# Reading a minibinder interface through its mutants

The target was a GspH/FimT family pseudopilin from Xanthomonas.

Target sequence: MRSNASVTLCPSNDGATCANSGNWARWIVLRGTEVLRVSEVRPQLLVSVSSAISSANSRIVFRPDGLARDSTGARLLVGAVSICMATTRPPENQRMVAIAGGSRVAITRGTDPQCQTPADAPALM

Starting binder, the first template: MSKKIEKKIEKILEKLAKDKNLSAQQAIVVFISQIFLNMYQSGVVKANPKEKKKFLKELAKLFPKEFKKLLQ

The predicted pose of the binder on its target:
């Protein structure tokens, strides 16, 4: 169980605080302000987030109840994070983590040589 | 997935993320798996057993030496 603090996934330029960038090449996990994890994604991989996440200052915030909400706080978040390599070899060049209502997460596959920004509800629709 | 198994997966993914010899597909799966695992651990999302099984099966397919033991 999580403590009484929100958990935030976000990009970071310094490994300590959230950036407002849609570039998640370095991303962190915060519990409140405590850094739990820092991850750097390889330069050849493009990490992008769907518009619901970018509109929330490029943050995914799980409240203490374990639910992620949109930028207004009024609705459950429906959004996605994509990792993609701009290549046709392999043809299946993309994976996404989709967050659906009820804060359920799933991984889905994709083929997008252009590595376009993912939809809020990719391929799972 | 138990917390003990989750920690083992996390450690393996951290090592693989530093491996510069991964194929493109392997690299994509390593990094998306890190995102998935952290979201899974951060939410109250109770395991969808189907999604957990798919996650581990994909890892074991691409990294059989590292992950097949965890499916047993």
């Amino acid at each position: 169980m999580r403590s009484n603090a929100s958990v935030t996934l976000c990009p970071s330029n310094d490994g300590a605080t959230c950036a407002n960038s849609g570039n998640w090449a370095r991303w962190i996990v915060l519990r409140g302000t405590e850094v739990l994890r820092v991850s750097e994604v390889r330069p050849q991989l493009l990490v992008s987030v769907s518009s619901a996440i970018s509109s929330a200052n490029s943050r995914i915030v799980f409240r203490p109840d374990g639910l992620a909400r949109d930028s207004t706080g009024a609705r459950l978040l429906v959004g996605a994070v994509s990792i993609c390599m701009a290549t046709t070899r392999p043809p299946e060049n993309q994976r996404m983590v989709a967050i659906a209502g009820g804060s359920r997460v799933a991984i889905t596959r994709g083929t997008d040589p252009q590595c376009q920004t993912p939809a809020d509800a990719p391929a799972l629709m | 997935m138990s917390k003990k198994i989750e920690k083992k997966i996390e450690k393996i993914l951290e090592k693989l993320a530093k491996d510069k010899n991964l194929s493109a597909q392997q690299a994509i799966v390593v990094f998306i798996s890190q995102i998935f695992l952290n979201m899974y651990q951060s939410g109250v999302v109770k395991a969808n057993p189907k999604e957990k099984k798919k996650f581990l099966k994909e890892l074991a397919k691409l990294f059989p030496k590292e992950f097949k033991k965890l499916l047993q």

All structures and binding effects described here were computed, not measured in a laboratory.

## 1. Positions 29 and 39

With valine 29 changed to leucine and methionine 39 to tyrosine, the binder was predicted to rank far below the template. Both sat on its second helix. Val29 had only grazed target Arg95, whereas Met39 had rested against target Leu9, Phe62, Val97, Ile99 and Val105. A rigid, hydroxyl-bearing ring may have fitted this hydrophobic patch poorly, but the mutant had no reliable bound structure to confirm that.

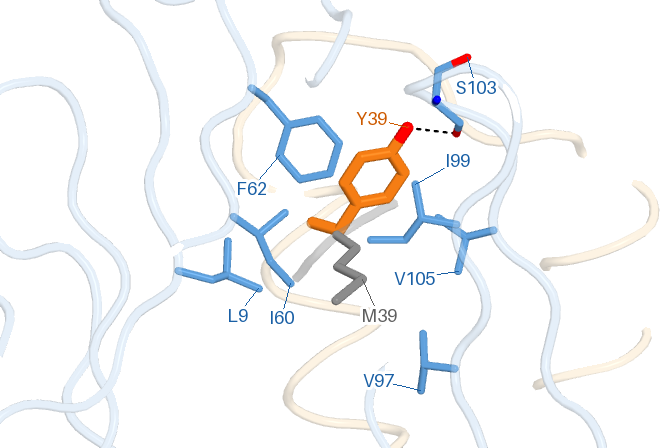
Binder methionine 39 to tyrosine near target Leu9, Phe62, Val97, Ile99 and Val105, with the old side chain gray, the new one orange and target residues blue. Throughout, dashed lines are the polar contacts of just the one model drawn; the text goes by what most predictions agree on, which may be fewer bonds.

## 2. Positions 19 and 22

Against the target, the mutant with aspartate 19 to phenylalanine and leucine 22 to isoleucine performed far worse than the template in the predictions. In the loop before the binder's second helix, Asp19 had made a backbone hydrogen bond to target Arg42, which Leu22 barely reached. The new side chains may have disfavored the loop's shape, although the complex was too uncertain to tell.

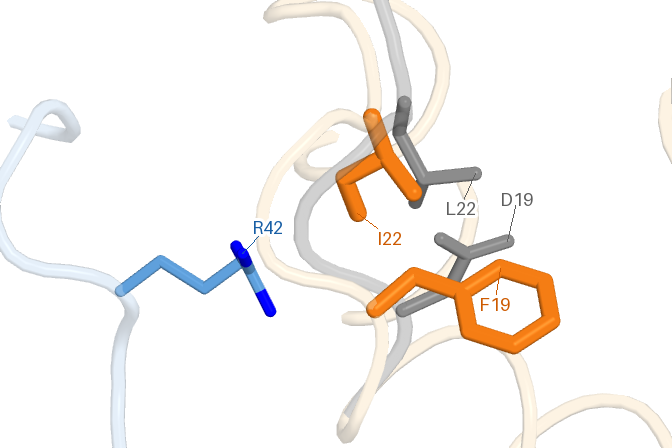
Binder aspartate 19 to phenylalanine and leucine 22 to isoleucine, with target Arg42.

## 3. Positions 39 and 42

What methionine 39 to proline and serine 42 to valine did was sharply reduce predicted binding. Binder Ser42 had lain against target Val7 and Phe62, next to the patch covered by Met39. No dependable binding mode emerged. Proline was the likelier culprit, since it lacks both methionine's reach and the backbone NH that a helix needs.

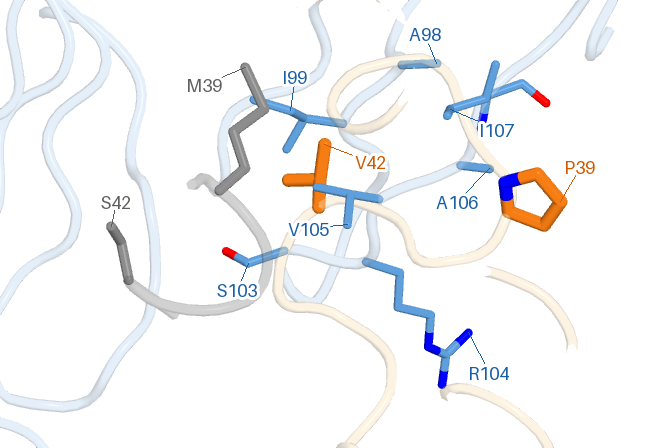
Binder methionine 39 to proline and serine 42 to valine, laid onto the template's pose near target Ile99, Ser103 and Val105.

## 4. Positions 28 and 39

When isoleucine 28 became threonine and methionine 39 became glutamate, modelled recognition of the target deteriorated greatly. Binder Ile28, early in the second helix, had packed against target Ile83, Asn93 and Arg95. The mutant could not be placed with confidence. Both mutations made a packing residue more polar, and burying glutamate's charge among hydrocarbons would probably have been especially costly.

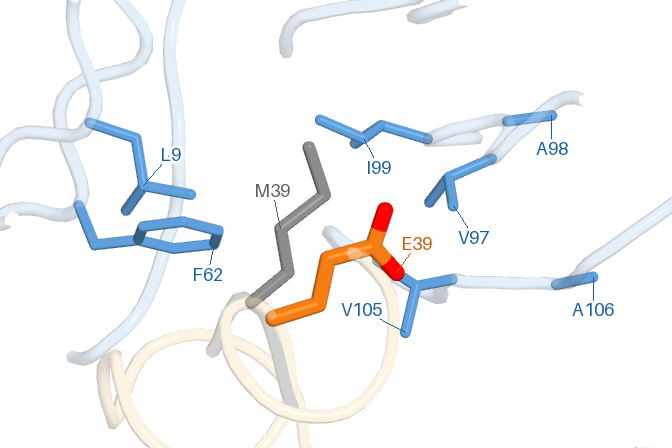
Binder methionine 39 to glutamate, laid onto the template's pose near target Leu9, Phe62, Val97, Ile99 and Val105.

## 5. Positions 32 and 41

Carrying isoleucine 32 to alanine and glutamine 41 to glutamate, the binder was predicted to bind more readily, and this mutant became the template. Binder Ile32 had touched target Ile83, Arg95, Met96 and Val97; alanine kept only Ile83 and Arg95. Meanwhile, binder Ile28 gained target Met85 and Gln94, and binder Phe36 gained target Val97, although a few contacts elsewhere lapsed.

The smaller, helix-favoring alanine may have let its neighbors settle against the target's strands. Position 41 had no lasting target contact before or after, but its contribution could not be separated.

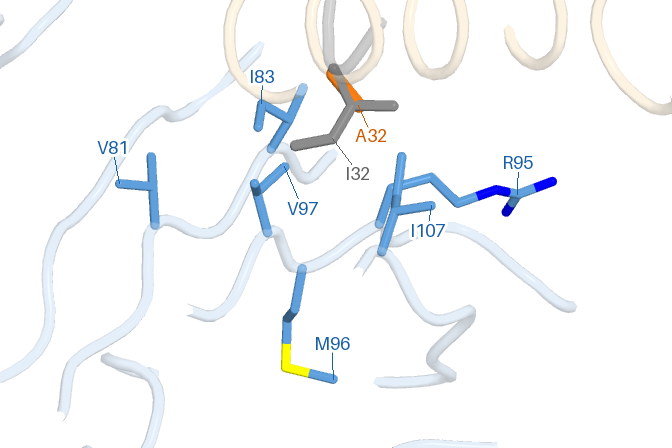
Binder isoleucine 32 to alanine near target Ile83, Arg95, Met96 and Val97.

## 6. Positions 36 and 42

With phenylalanine 36 changed to glutamine and serine 42 to aspartate, the binder ranked far below the template in predicted binding. Midway along its second helix, Phe36 had covered target Val97, Val105, Ala106 and Ile107. The mutant yielded no trustworthy complex. Stripping the ring from that nonpolar surface, or bringing a charge up to target Val7 and Phe62, could each have been responsible.

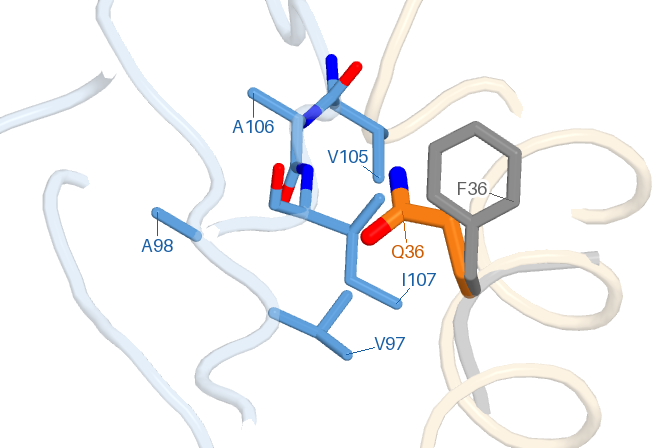
Binder phenylalanine 36 to glutamine, laid onto the template's pose near target Val97, Val105, Ala106 and Ile107.

## 7. Positions 17 and 19

The mutant with alanine 17 to serine and aspartate 19 to proline was computed to perform worse than the template. Binder Ala17, in the first helix, and Asp19 had each made a backbone hydrogen bond to target Arg42. Both bonds disappeared, and binder Lys20 formed one instead. Binder Asn38 also lost its hydrogen bond to target Arg37. Proline's restricted backbone may have reshaped the loop.

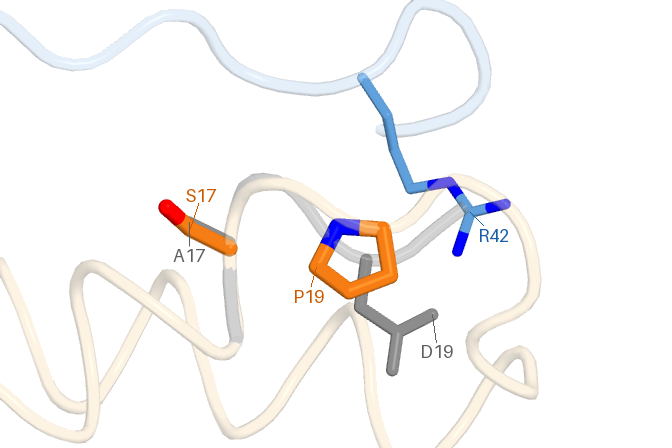
Binder alanine 17 to serine and aspartate 19 to proline, with target Arg42.

## 8. Positions 24 and 36

The effect of alanine 24 to phenylalanine and phenylalanine 36 to leucine was to reduce predicted binding. Near the start of the binder's second helix, Ala24 had touched target Met85; the new ring also reached Leu45 and Asn93. Binder Leu36, however, held none of the old ring's contacts. The binder shifted, and its residues 28, 32 and 35 each lost some packing. Added bulk at one site apparently did not make up for lost coverage at the other.

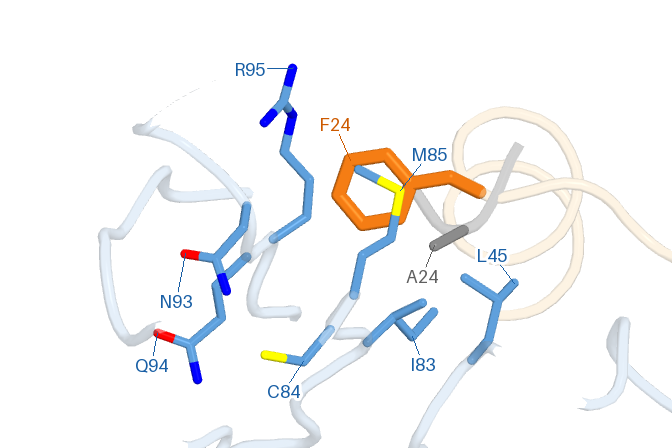
Binder alanine 24 to phenylalanine near target Leu45, Met85 and Asn93, with the old binder laid onto the new pose.

## 9. Positions 25 and 35

Once glutamine 25 became tryptophan and isoleucine 35 became tyrosine, predicted recognition deteriorated severely. Binder Trp25 packed against target Pro90, which glutamine had only brushed. Binder Tyr35 retained isoleucine's contacts with target Trp24, Trp27, Val81 and Val97, added Ile83, and hydrogen-bonded to Trp27 and the backbone of Trp24. Binder Met39 lost target Ile60 and Ile99.

These contacts did not readily explain so large a drop. Tyrosine may have crowded a site better suited to isoleucine.

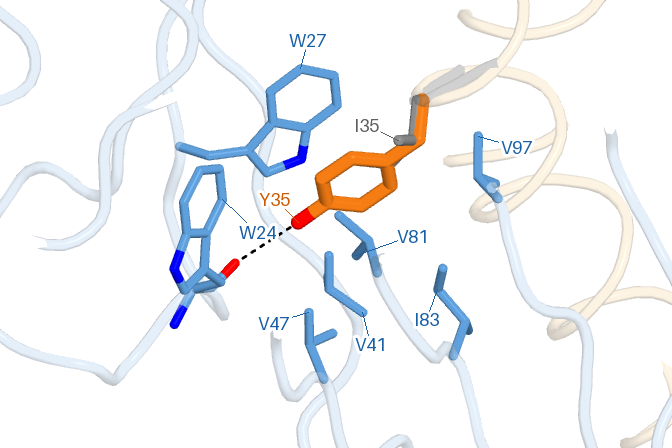
Binder isoleucine 35 to tyrosine among target Trp24, Trp27, Val81, Ile83 and Val97.

## 10. Positions 31 and 40

Given phenylalanine 31 to tryptophan and tyrosine 40 to arginine, the binder was predicted to bind much as before, so the template stayed. Binder Trp31 kept the old ring's packing against target Val41, Arg42 and Leu45 and added a hydrogen bond to Ser39. This target loop apparently had room for a larger ring. Binder position 40 remained marginal to target Val105. Binder Met39 again lost target Ile60 and Ile99, so that loss alone was unlikely to explain the previous mutant.

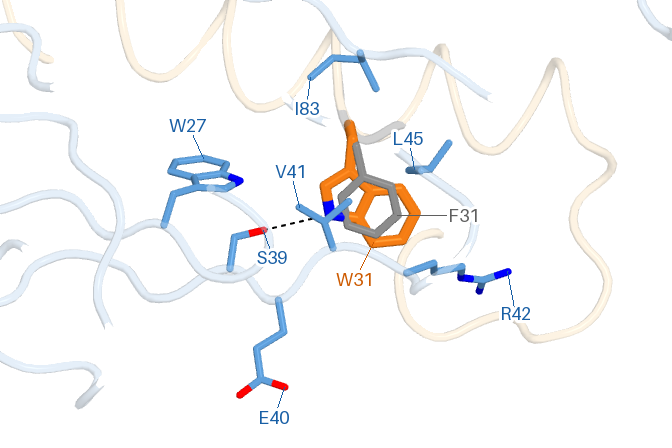
Binder phenylalanine 31 to tryptophan near target Ser39, Val41, Arg42 and Leu45.

## 11. Positions 38 and 39

With asparagine 38 changed to leucine and methionine 39 to proline, the binder was expected to rank far below the template. Binder Asn38 had packed against target Trp27 and Val29 and hydrogen-bonded to Arg37; leucine touched Leu9 and Val29 instead. Proline kept only target Phe62 and Val105 from methionine's broad patch. The binder moved, and its Gln34 lost a hydrogen bond to target Ser39. Proline had probably both distorted the helix and left the patch underfilled.

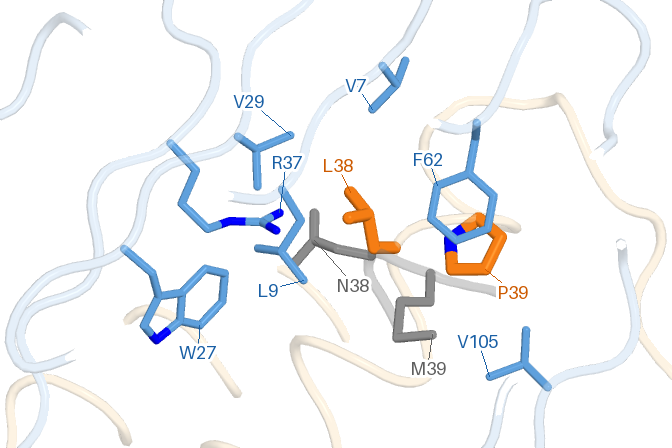
Binder asparagine 38 to leucine and methionine 39 to proline near target Leu9, Trp27, Val29, Phe62 and Val105.

## 12. Positions 19 and 42

Against the target, the mutant with aspartate 19 to asparagine and serine 42 to valine had poorer predicted performance than the template. Binder Asn19 lost the backbone hydrogen bond to target Arg42. Binder Val42 touched target Val7 and Phe62, just as serine had. Removing a negative charge near the arginine may have mattered, as may valine's branching, which helices accommodate less well.

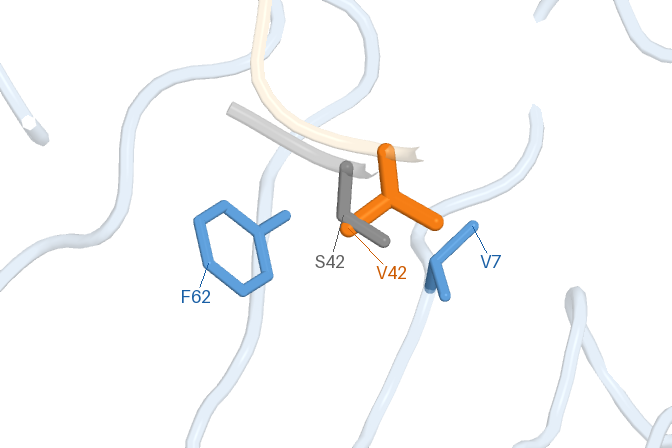
Binder serine 42 to valine beside target Val7 and Phe62.

## 13. Positions 36 and 41

What phenylalanine 36 to tyrosine and glutamate 41 to glutamine did was boost predicted binding. This mutant became the template, retaining Ala32 and restoring the original Gln41, which still had no steady target contact.

Binder Tyr36 covered the same target residues as phenylalanine: Val97, Val105, Ala106 and Ile107. Binder Met39 regained target Leu9, while binder Val45 packed against target Arg104 and Glu51 formed a salt bridge with it. Keeping a ring probably preserved the packing that leucine had lost, but no contact revealed a role for the hydroxyl, and neither mutation was tested alone.

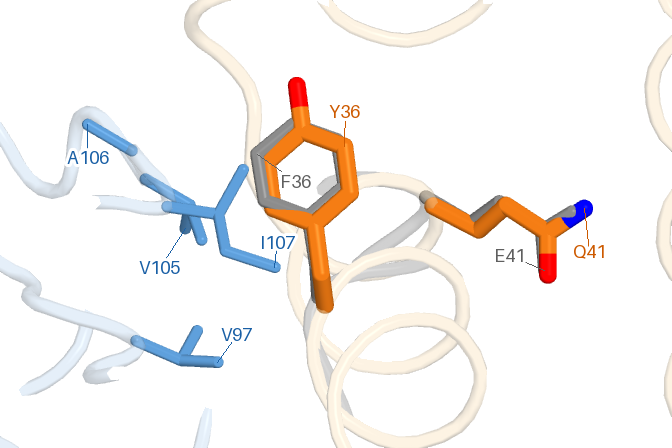
Binder phenylalanine 36 to tyrosine and glutamate 41 to glutamine, with target Val97, Val105, Ala106 and Ile107.

## 14. Positions 31 and 38

When phenylalanine 31 became histidine and asparagine 38 became alanine, modelled recognition continued essentially unaltered, and the template was kept. Binder His31 held target Val41 and Leu45 but released Arg42, which binder Ala27 picked up. Binder Ala38 kept target Trp27 and lost Val29. Both positions seemed to tolerate a smaller side chain.

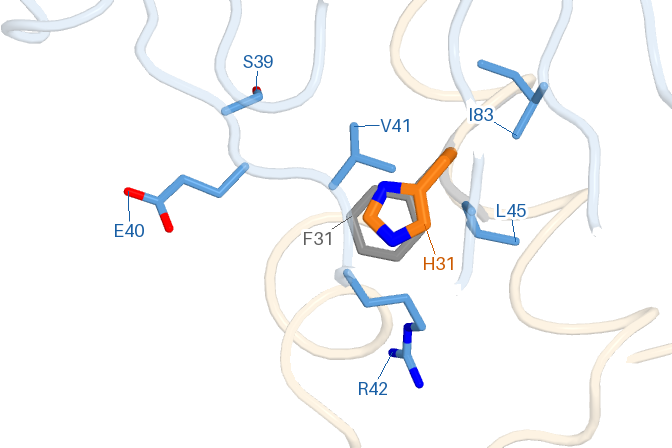
Binder phenylalanine 31 to histidine near target Val41, Arg42 and Leu45.

## 15. Positions 27 and 42

Bearing alanine 27 to tyrosine and serine 42 to alanine, the binder was predicted to bind about as readily as the template, which remained in place. Binder Ala27 had scarcely reached target Leu45, whereas tyrosine packed against both Leu45 and Arg42. Binder residues 17 and 19 lost their backbone hydrogen bonds to that arginine, so the new packing may have offset the loss. Binder Ala42 preserved serine's contacts with target Val7 and Phe62.

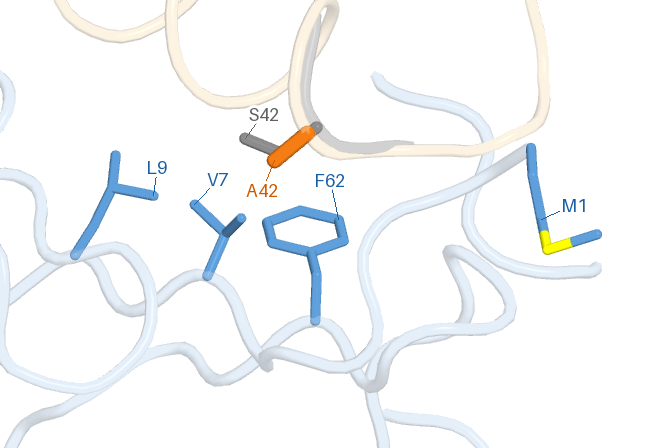
Binder serine 42 to alanine beside target Val7 and Phe62.

## 16. Positions 24 and 32

With alanine 24 changed to leucine and alanine 32 to serine, the binder fell far below the template in predicted binding. Binder Leu24 still touched target Met85, and Ser32 still touched target Ile83 and Arg95. Binder Ile28, however, lost target Met85 and Gln94, and binder Ala17 lost its hydrogen bond to target Arg42. Phenylalanine at 24 had also accompanied the loss of Ile28's contact with Met85, suggesting that bulk there interfered. A hydroxyl beside target Ile83 may have added to the cost.

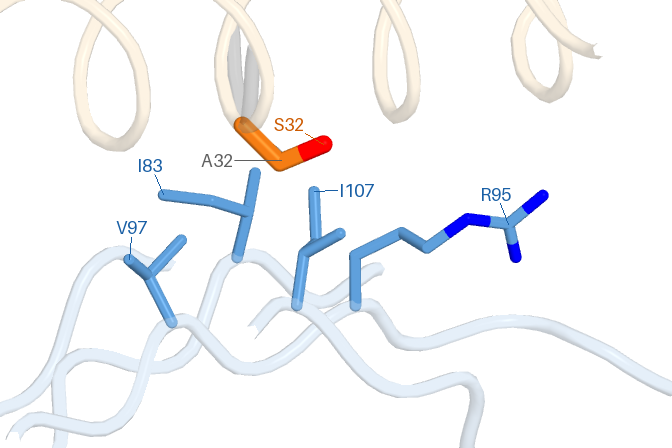
Binder alanine 32 to serine near target Ile83, Arg95 and Val97.

## 17. Positions 17 and 29

The mutant with alanine 17 to glutamine and valine 29 to glycine was predicted to perform worse than the template. Binder Gln17 kept the backbone hydrogen bond to target Arg42, but Gly29 gave up most of valine's packing against target Arg95. Binder Lys61 also came close to the like-charged target Arg109. That repulsion, the lost packing and glycine's tendency to loosen helices could all have contributed.

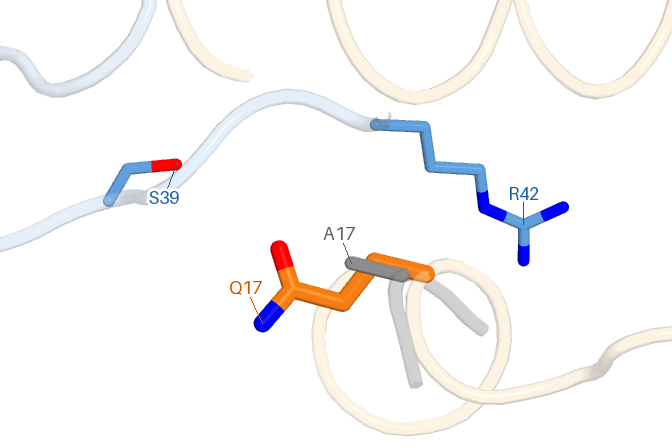
Binder alanine 17 to glutamine near target Ser39 and Arg42.

## The final design and the target's preferences

The best design was mutant 13, predicted to bind far better than the start. It differed only by isoleucine 32 to alanine and phenylalanine 36 to tyrosine.

Final sequence: MSKKIEKKIEKILEKLAKDKNLSAQQAIVVFASQIYLNMYQSGVVKANPKEKKKFLKELAKLFPKEFKKLLQ

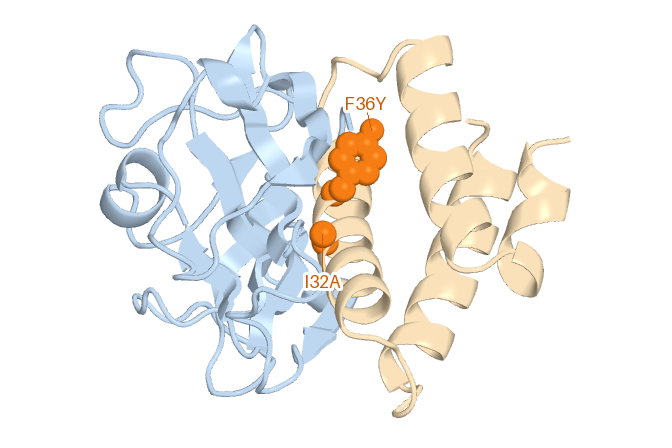
The final complex, with the target pale blue, the binder pale orange and the side chains that differ from the start as orange spheres.

Because mutations came in pairs, preferences at single positions remained inferences. The predictions favored a binder whose second helix laid nonpolar side chains across the target's strands. At its center were Ile35 against target Trp27, Val81, Ile83 and Val97, an aromatic ring at 36 over target Val97 and Val105 to Ile107, and flexible Met39 in the patch around target Phe62. Binder Ile28 and Val29 extended the packing to target Arg95.

Small residues were favored at binder positions 24, 32 and 42: alanine at the first two, and serine or alanine at the last. Position 31 accepted each ring tried, and 38 accepted asparagine or alanine. Around this core, the final model paired binder Glu10 with target Arg37, Glu51 with target Arg104, and Glu58 with target Arg95 and Arg109, and it joined the backbones of binder Val44 and target Gly66. These contacts were never directly tested. Binder Asp19, beside target Arg42, appeared worth keeping.

The predictions argued against proline or glycine in the second helix, charges facing the hydrophobic patches, any tested replacement of binder Met39, and larger residues at 24 or 35, even when they added contacts.